The target is the bacterial thiamine biosynthesis protein ThiS.

Target sequence: MPSVHLTRHLYTFFPHLEGQTIVVEASTAGEVVAALERLAPGIGFYICDERGRLRTHVNIFVGKQMIRDRKGLTDAVAADDEVHILQALSGG

Starting nanobody, numbered sequentially rather than by an antibody scheme: QLQLVESGGGLVQAGGSMRLSCAASGSSSLEVMGWHRQAPGKQRELVAAILPSGTMYDDSVKGRFTISRDNTKNTVYLQMNSLKVEDTAVYYCARLRAGGGISYYWGQGTQVTVSS

This is the structural model for those sequences.
Amino acid sequence: MPSVHLTRHLYTFFPHLEGQTIVVEASTAGEVVAALERLAPGIGFYICDERGRLRTHVNIFVGKQMIRDRKGLTDAVAADDEVHILQALSGG
Amino acid sequence: QLQLVESGGGLVQAGGSMRLSCAASGSSSLEVMGWHRQAPGKQRELVAAILPSGTMYDDSVKGRFTISRDNTKNTVYLQMNSLKVEDTAVYYCARLRAGGGISYYWGQGTQVTVSS
């Protein structure tokens, strides 16, 4: 199961995730986000926009590679991958 | 089947107040709900959310808007104070839906028009 790492400010809103290894059953970036939503209800509002697409200031990395499909979140995730969900520079 | 119905919109002068309501049916839980808005020519954007862990606000509405819920009435509210012309939009109530990714249940929306 891939491991998931979040930016520090998300732990302010979801403190029960802090200090533990987050592992999820997922094979795409979209499934990672959906699994996170089941673990931490409401986290999807911080990650995805109204169409379910990645928010402009949010990036997802599978290992060191930024995902390519921000709209469909179809990028593959392997069981030993580390997935990082990071907030980019604020635009406003 | 979850259904969301917004109400409470209308015309208000700048500086005024308005309270929106979102009545939910077909679901017993309001633990995760959001208000979004869509101004003319703009994307629909998150304004406020209520979560088990607390509340979230877009920076443009912090200190002016308050999201709350009444679980006995299955209703979520958005209290909007110190309204500005820039707050003019259709306001939508939303609930997240997790499947192969993130999607939303939406209401039909309620128009809020702030005049100067």
């Amino acid at each position: 199961m891939p491991s998931v790492h979040l930016t520090r400010h998300l732990y302010t809103f979801f403190p029960h995730l802090e200090g533990q290894t987050i592992v999820v059953e997922a094979s795409t970036a979209g499934e990672v986000v959906a699994a996170l939503e089941r673990l931490a209800p409401g986290i999807g509002f911080y990650i995805c926009d109204e169409r379910g697409r990645l928010r402009t200031h949010v990036n997802i990395f599978v290992g060191k590679q930024m995902i390519r499909d921000r709209k469909g979140l179809t990028d593959a995730v392997a069981a030993d991958d580390e997935v990082h969900i990071l907030q980019a520079l604020s635009g406003g | 089947q979850l259904q969301l119905v917004e109400s409470g919109g209308g015309l208000v002068q700048a500086g005024g107040s308005m309270r929106l309501s979102c009545a939910a049916s077909g679901s017993s839980s309001l633990e995760v709900m959001g208000w979004h808005r869509q101004a003319p020519g703009k994307q629909r954007e998150l304004v406020a959310a209520i979560l088990p862990s607390g509340t979230m606000y877009d920076d443009s509405v912090k200190g002016r808007f308050t999201i709350s819920r009444d679980n006995t009435k299955n209703t979520v509210y958005l209290q909007m104070n110190s309204l500005k012309v820039e707050d003019t939009a259709v306001y939508y109530c939303a609930r997240l839906r997790a499947g192969g990714g993130i999607s939303y249940y939406w209401g039909q929306g309620t128009q809020v028009t702030v005049s100067s």

All structures and binding outcomes here are predictions from a model, and none comes from an assay.

## Trial 1: Added bulk in CDR2 and CDR3

With A49->V/L96->W/A98->V, predicted binding is weaker than for the starting nanobody. Originally, binder A49 rests on target F45, L96 lies against target E37, G42, G44 and F45, and A98 meets target A34 and E37. Every replacement adds bulk, so crowding is plausible, but the model cannot place the variant reliably enough to show it. The starting design remains the template, the best design so far on which each trial builds.

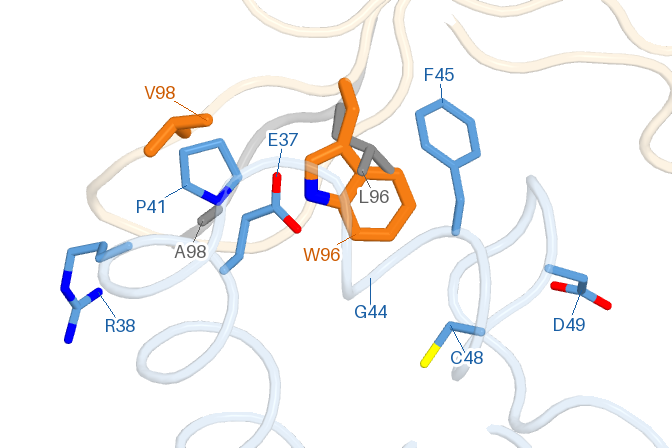
L96->W and A98->V near target E37, G44 and F45, with old side chains in gray, new ones in orange and target residues in blue. The close-ups each come from a single predicted structure, whose polar contacts are dashed; a bond that most other predictions lack is treated as absent in the text.

## Trial 2: Positions 51, 99 and 104

L51->H/G99->K/Y104->F reduces predicted binding. In the template, L51 contacts target F14, G42 and F45, while G99 only grazes target A34 and R38. Binder Y104 lies along target F45, D49 and E50 and hydrogen-bonds to the backbone of C48 and D49. Phenylalanine lacks tyrosine's hydroxyl, histidine is more polar than leucine, and lysine brings positive charge near an arginine. Any of these could matter, and the variant's pose is too uncertain to decide.

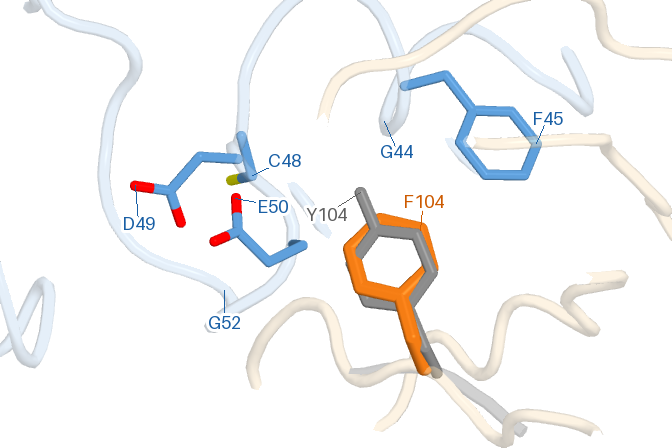
Y104->F beside target F45, C48, D49 and E50.

## Trial 3: Alanine at 32

The single replacement V32->A improves predicted binding. In CDR1, valine touches target P41, G42 and F45, whereas alanine reaches only P41. Elsewhere, binder A49 eases away from target F45, and Y104 loses its hydrogen bond to the backbone of target D49. These losses do not explain the gain, though a smaller side chain may fit more comfortably against the target loop. This variant becomes the template.

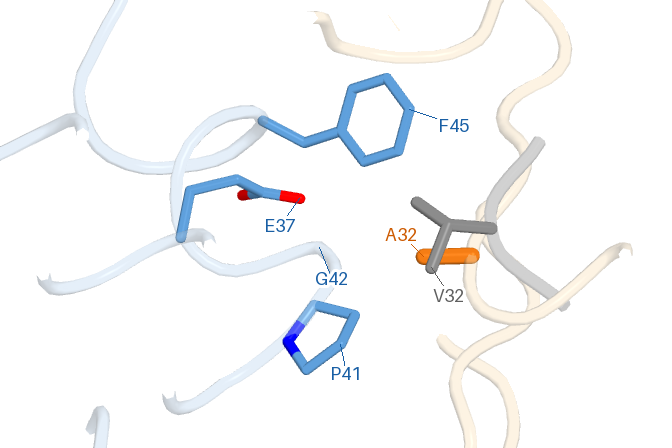
V32->A with target P41, G42 and F45.

## Trial 4: Positions 51, 52 and 104

Predicted binding is much weaker with L51->D/P52->Y/Y104->F. The template sets L51 against target F14 and G42, P52 against target P41, and Y104 in a hydrogen bond with the backbone of target C48. No dependable pose emerges for the variant. Placing charged aspartate against a phenyl ring is usually costly, but the larger residue at 52 or the missing hydroxyl at 104 could also contribute.

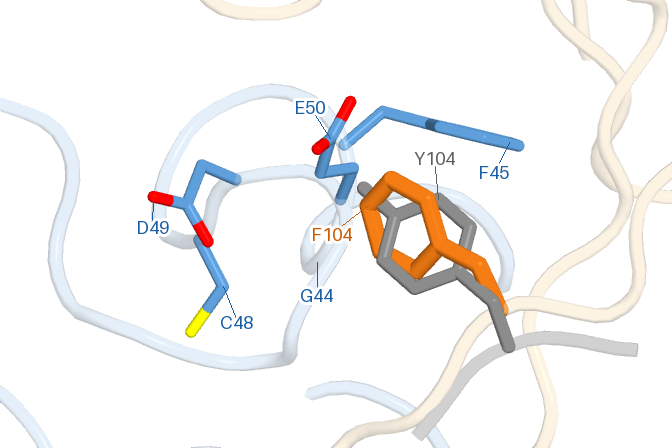
Y104->F among target G44, F45, C48, D49 and E50.

## Trial 5: Small side chains in CDR1 and CDR3

A32->T/L96->A/G99->A greatly reduces predicted binding. Threonine puts a branched, polar group where binder A32 meets target P41. Alanine at 96 trims the leucine spanning target E37, G42, G44 and F45, and alanine at 99 restricts a flexible glycine at the edge of the interface. With the new contacts unresolved, this trial cannot assign the loss to one replacement.

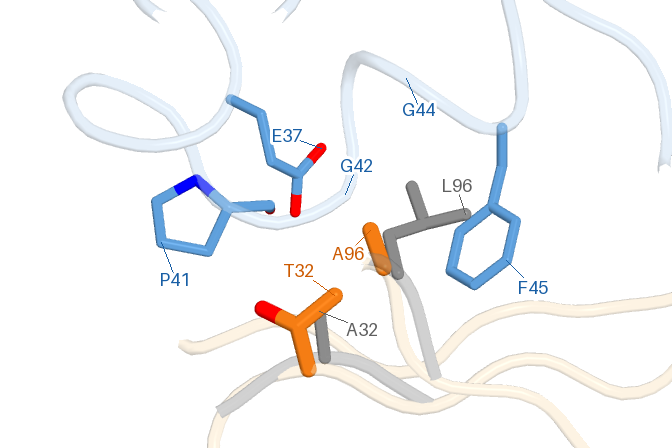
A32->T and L96->A with target E37, P41, G42 and F45.

## Trial 6: A tyrosine and two aspartates

For G34->Y/S53->D/Y104->D, predicted binding is far weaker. Binder G34 just brushes target F45, S53 hydrogen-bonds to the backbone of target F13, and Y104 lies against target F45, D49 and E50. Aspartate at 104 removes the ring and would bring negative charge toward acidic neighbors, while tyrosine may not fit at 34. Both are inferences from the template, since the variant has no trustworthy pose.

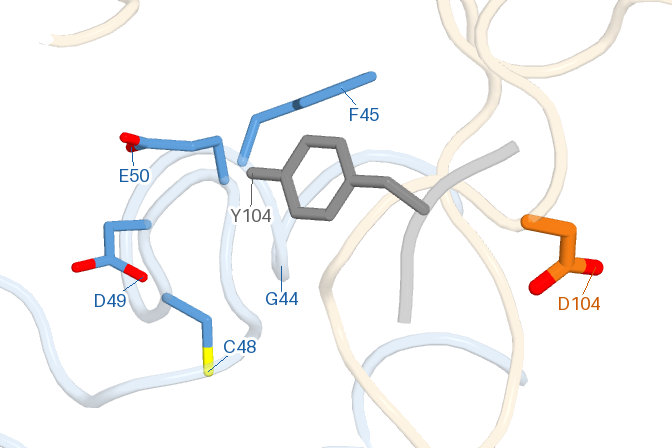
Y104->D, overlaid on the template's pose, near target F45, D49 and E50.

## Trial 7: Phenylalanine at 32

A32->F alone makes predicted binding much weaker. The alanine methyl group sits against target P41, and with a phenyl ring added the model no longer settles on a complex. Aromatic rings often stack well on proline, but they need room. Together with the gain from shortening valine, this result suggests that room is scarce here.

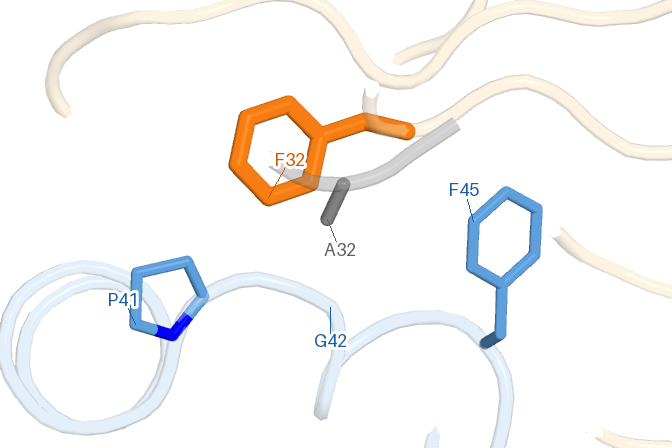
A32->F next to target P41, G42 and F45.

## Trial 8: Methionine at 102

Predicted binding is sharply reduced by I102->M. The template's isoleucine, in CDR3, nestles against target V33, E37 and C48, while methionine's contacts cannot be read with confidence. Both residues are hydrophobic and similar in size, so shape is a likely factor: a flexible, unbranched chain may fill this spot less well than a compact, branched one.

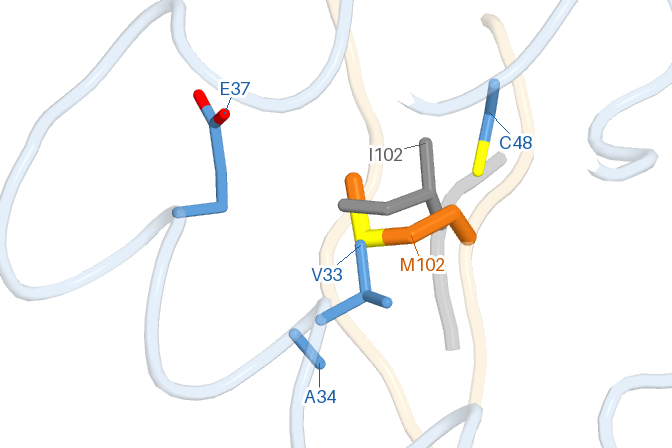
I102->M with target V33, A34, E37 and C48.

## Trial 9: A replacement in each CDR

E31->F/S53->N/L96->R gives far weaker predicted binding. In the template, binder E31 has no lasting contact, S53 bonds to the backbone of target F13, and L96 covers target E37, G42, G44 and F45. Arginine might seem a natural partner for target E37, yet it would also put a long, charged chain beside the glycines and the phenyl ring. The variant's placement is uncertain, leaving the cause open.

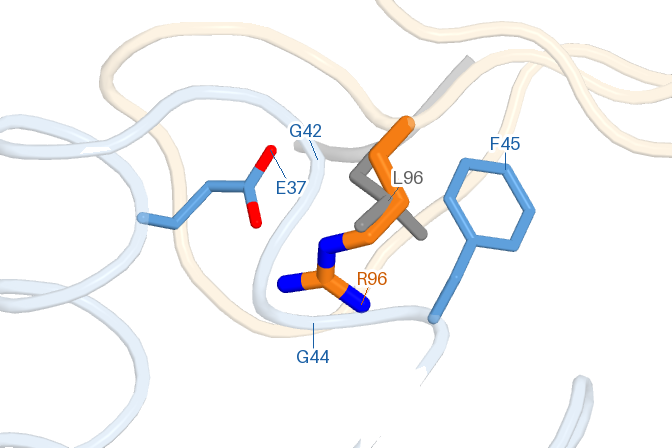
L96->R near target E37, G42, G44 and F45.

## Trial 10: Hydrophobic replacements at 49, 102 and 104

With A49->V/I102->W/Y104->V, predicted binding is greatly reduced. Binder A49 only skims target F45 and Y46, but I102 and Y104 are closely engaged. Tryptophan may be too large for the space by target V33 and C48, and valine at 104 offers neither a ring for target F45 nor a side-chain hydrogen bond. There is no reliable complex against which to check either idea.

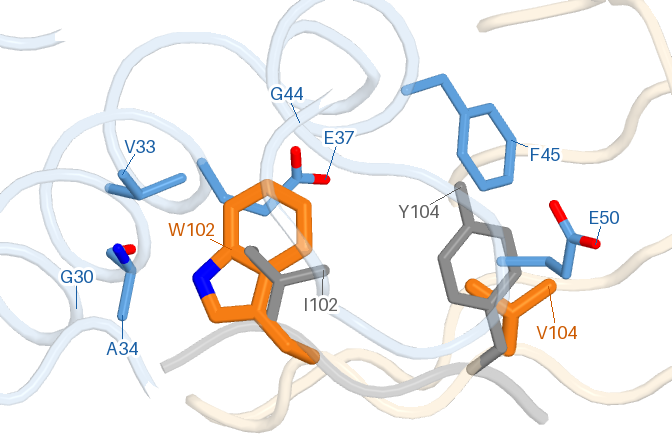
I102->W and Y104->V with target V33, E37, F45 and E50.

## Trial 11: Two asparagines and a tyrosine

S53->N/L96->Y/G101->N leaves predicted binding much weaker. Asparagine at 53 could disturb serine's bond to the backbone of target F13, and at 101 it replaces a glycine lying lightly against target G30 and A34. The new contacts are unknown. Tryptophan, arginine and tyrosine at 96 have now all appeared in losing variants, hinting at limited space by target E37 and F45, although none is tested alone.

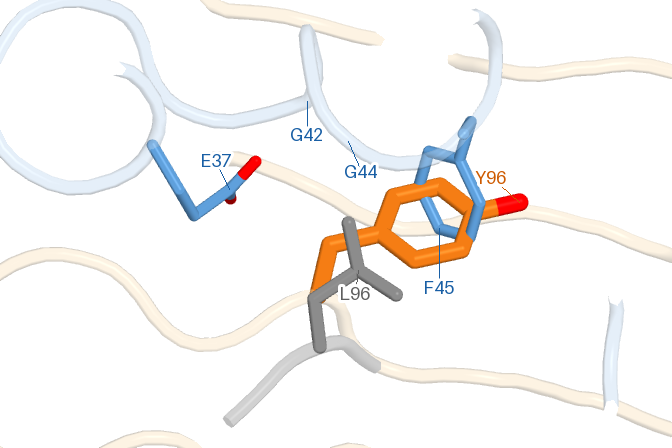
L96->Y, superimposed on the template's pose, with target E37, G42, G44 and F45.

## Trial 12: Positions 34, 49 and 100

Predicted binding is far weaker after G34->V/A49->V/G100->Y. Binder G34 and A49 both sit at the fringe of target F45, and G100 forms a backbone-to-backbone hydrogen bond with target E31. Such a bond needs no side chain, but it may depend on a loop shape that glycine adopts easily. The valines could also crowd F45, and the poorly defined complex cannot separate these possibilities.

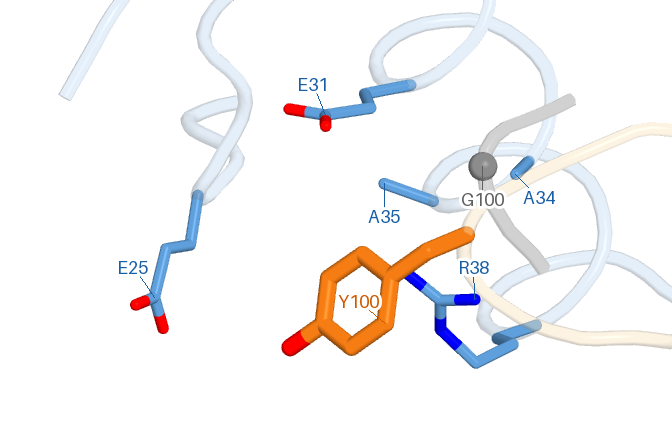
G100->Y, laid onto the template's pose, near target E31, A34 and R38.

## Trial 13: Replacements within CDR3

L96->T/G101->Y/I102->L weakens predicted binding. Here the new contacts can be read. Binder T96 gains a hydrogen bond to target E37 and keeps the leucine's partners except G42. L102 touches target V33, E37 and C48 as isoleucine does and adds G44, while Y101, despite its size, still only grazes target G30 and A34.

Elsewhere, binder P52 leaves target P41, and G100 loses its backbone bond to target E31. These losses may outweigh the local gains, which is a reason to inspect the whole interface after any replacement.

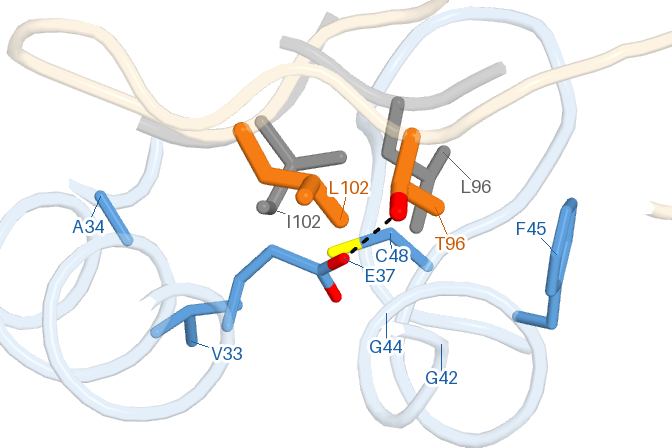
I102->L and L96->T with target V33, E37, G44, F45 and C48.

## Trial 14: Lysine at 49

On its own, A49->K greatly reduces predicted binding. Alanine makes only glancing contact with target F45 and Y46, and the lysine variant cannot be positioned with confidence. Light contact need not mean free space: a long, charged side chain probably fits poorly beside these aromatic rings. The template still carries only V32->A.

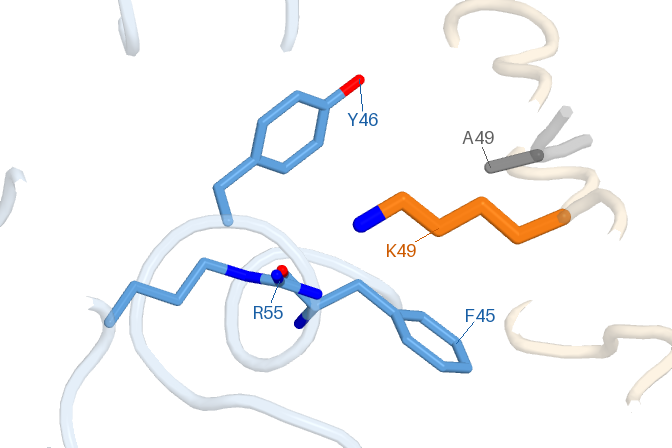
A49->K beside target F45, Y46 and R55.

## Trial 15: Positions 53, 54 and 96

With S53->E/G54->S/L96->A, predicted binding is much stronger. Binder E53 gives up serine's bond to the backbone of target F13, instead resting on target P15 and hydrogen-bonding to H16. Binder S54, replacing a glycine with no stable contact, takes over the F13 backbone bond and also lies against that residue. In CDR3, A96 retains only target E37.

Other binder residues adjust: A49 regains target F45, L51 adds target F13, and I102 reaches target G44, while P52 and Y104 lose their packing against target P41 and D49, respectively. The broader hold of CDR2 plausibly helps, and the smaller residue at 96 may let its neighbors settle closer, but no replacement is isolated. All three enter the template.

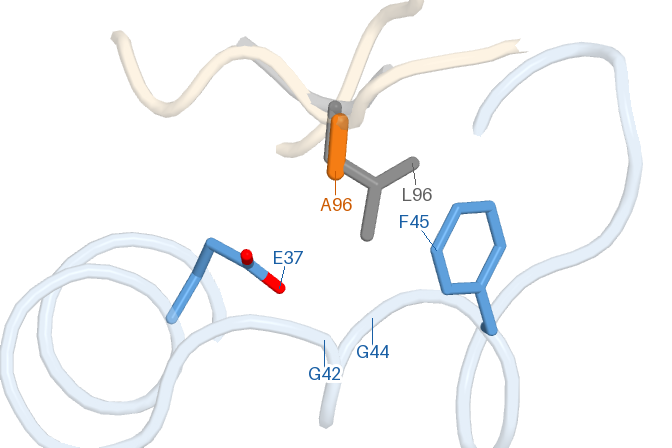
L96->A with target E37, G42, G44 and F45.

## Trial 16: Threonine at 32

A32->T makes predicted binding far weaker than for the new template. Alanine contacts target P41, whereas the threonine variant has no well-defined pose. Threonine is branched like valine and carries a hydroxyl that may find no partner here. This replacement could therefore also account for the loss in trial 5, though the template differs. Alanine stays.

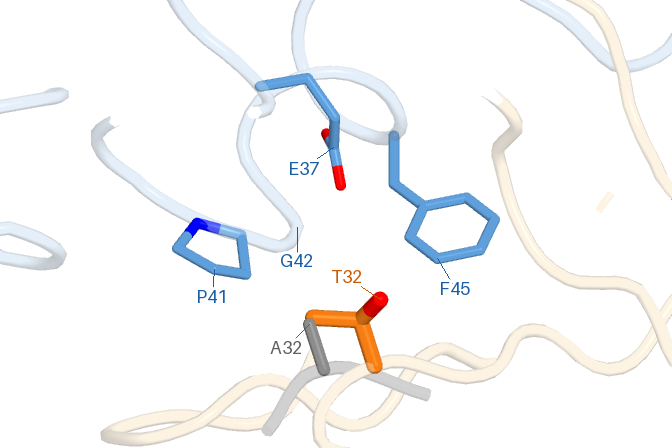
A32->T near target E37, P41, G42 and F45.

## What the predictions favor

The best design comes from trial 15 and carries V32->A/S53->E/G54->S/L96->A, with predicted binding much stronger than at the start.

Final sequence: QLQLVESGGGLVQAGGSMRLSCAASGSSSLEAMGWHRQAPGKQRELVAAILPESTMYDDSVKGRFTISRDNTKNTVYLQMNSLKVEDTAVYYCARARAGGGISYYWGQGTQVTVSS

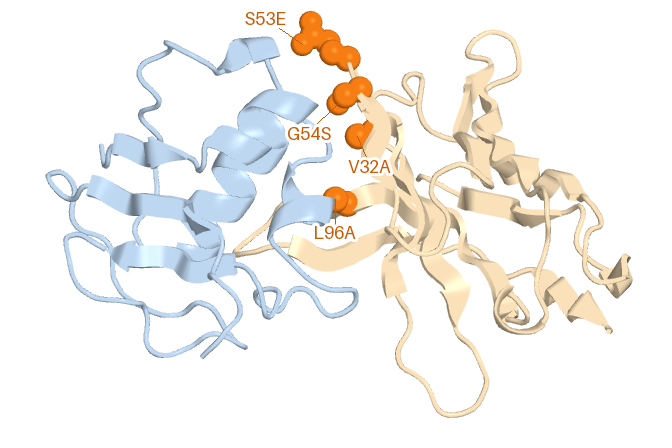
The final complex, with the target in pale blue, the binder in pale orange and the side chains that differ from the start as orange spheres.

The modelled interface centers on target F45, surrounded by binder H36, L46, A49 and Y104. Y104 also hydrogen-bonds to the backbone of target G44, C48 and D49, and joins the binder's framework residues R44 and W106 against target E50. The predictions favor keeping this tyrosine, although it is only ever replaced in combination.

Single replacements give the firmest guidance: alanine at 32 against target P41, alanine over lysine at 49, and isoleucine over methionine at 102, against target V33, E37, G44 and C48. Combined replacements suggest keeping hydrophobic L51 by target F13 and F14, hydrogen-bonding E53 and S54 toward target H16 and the F13 backbone, a small residue at 96, and G100 with its backbone bond to target E31.

The predictions disfavor larger or polar side chains at 32 and, more tentatively, added bulk or charge around target F45 and replacement of the CDR3 glycines.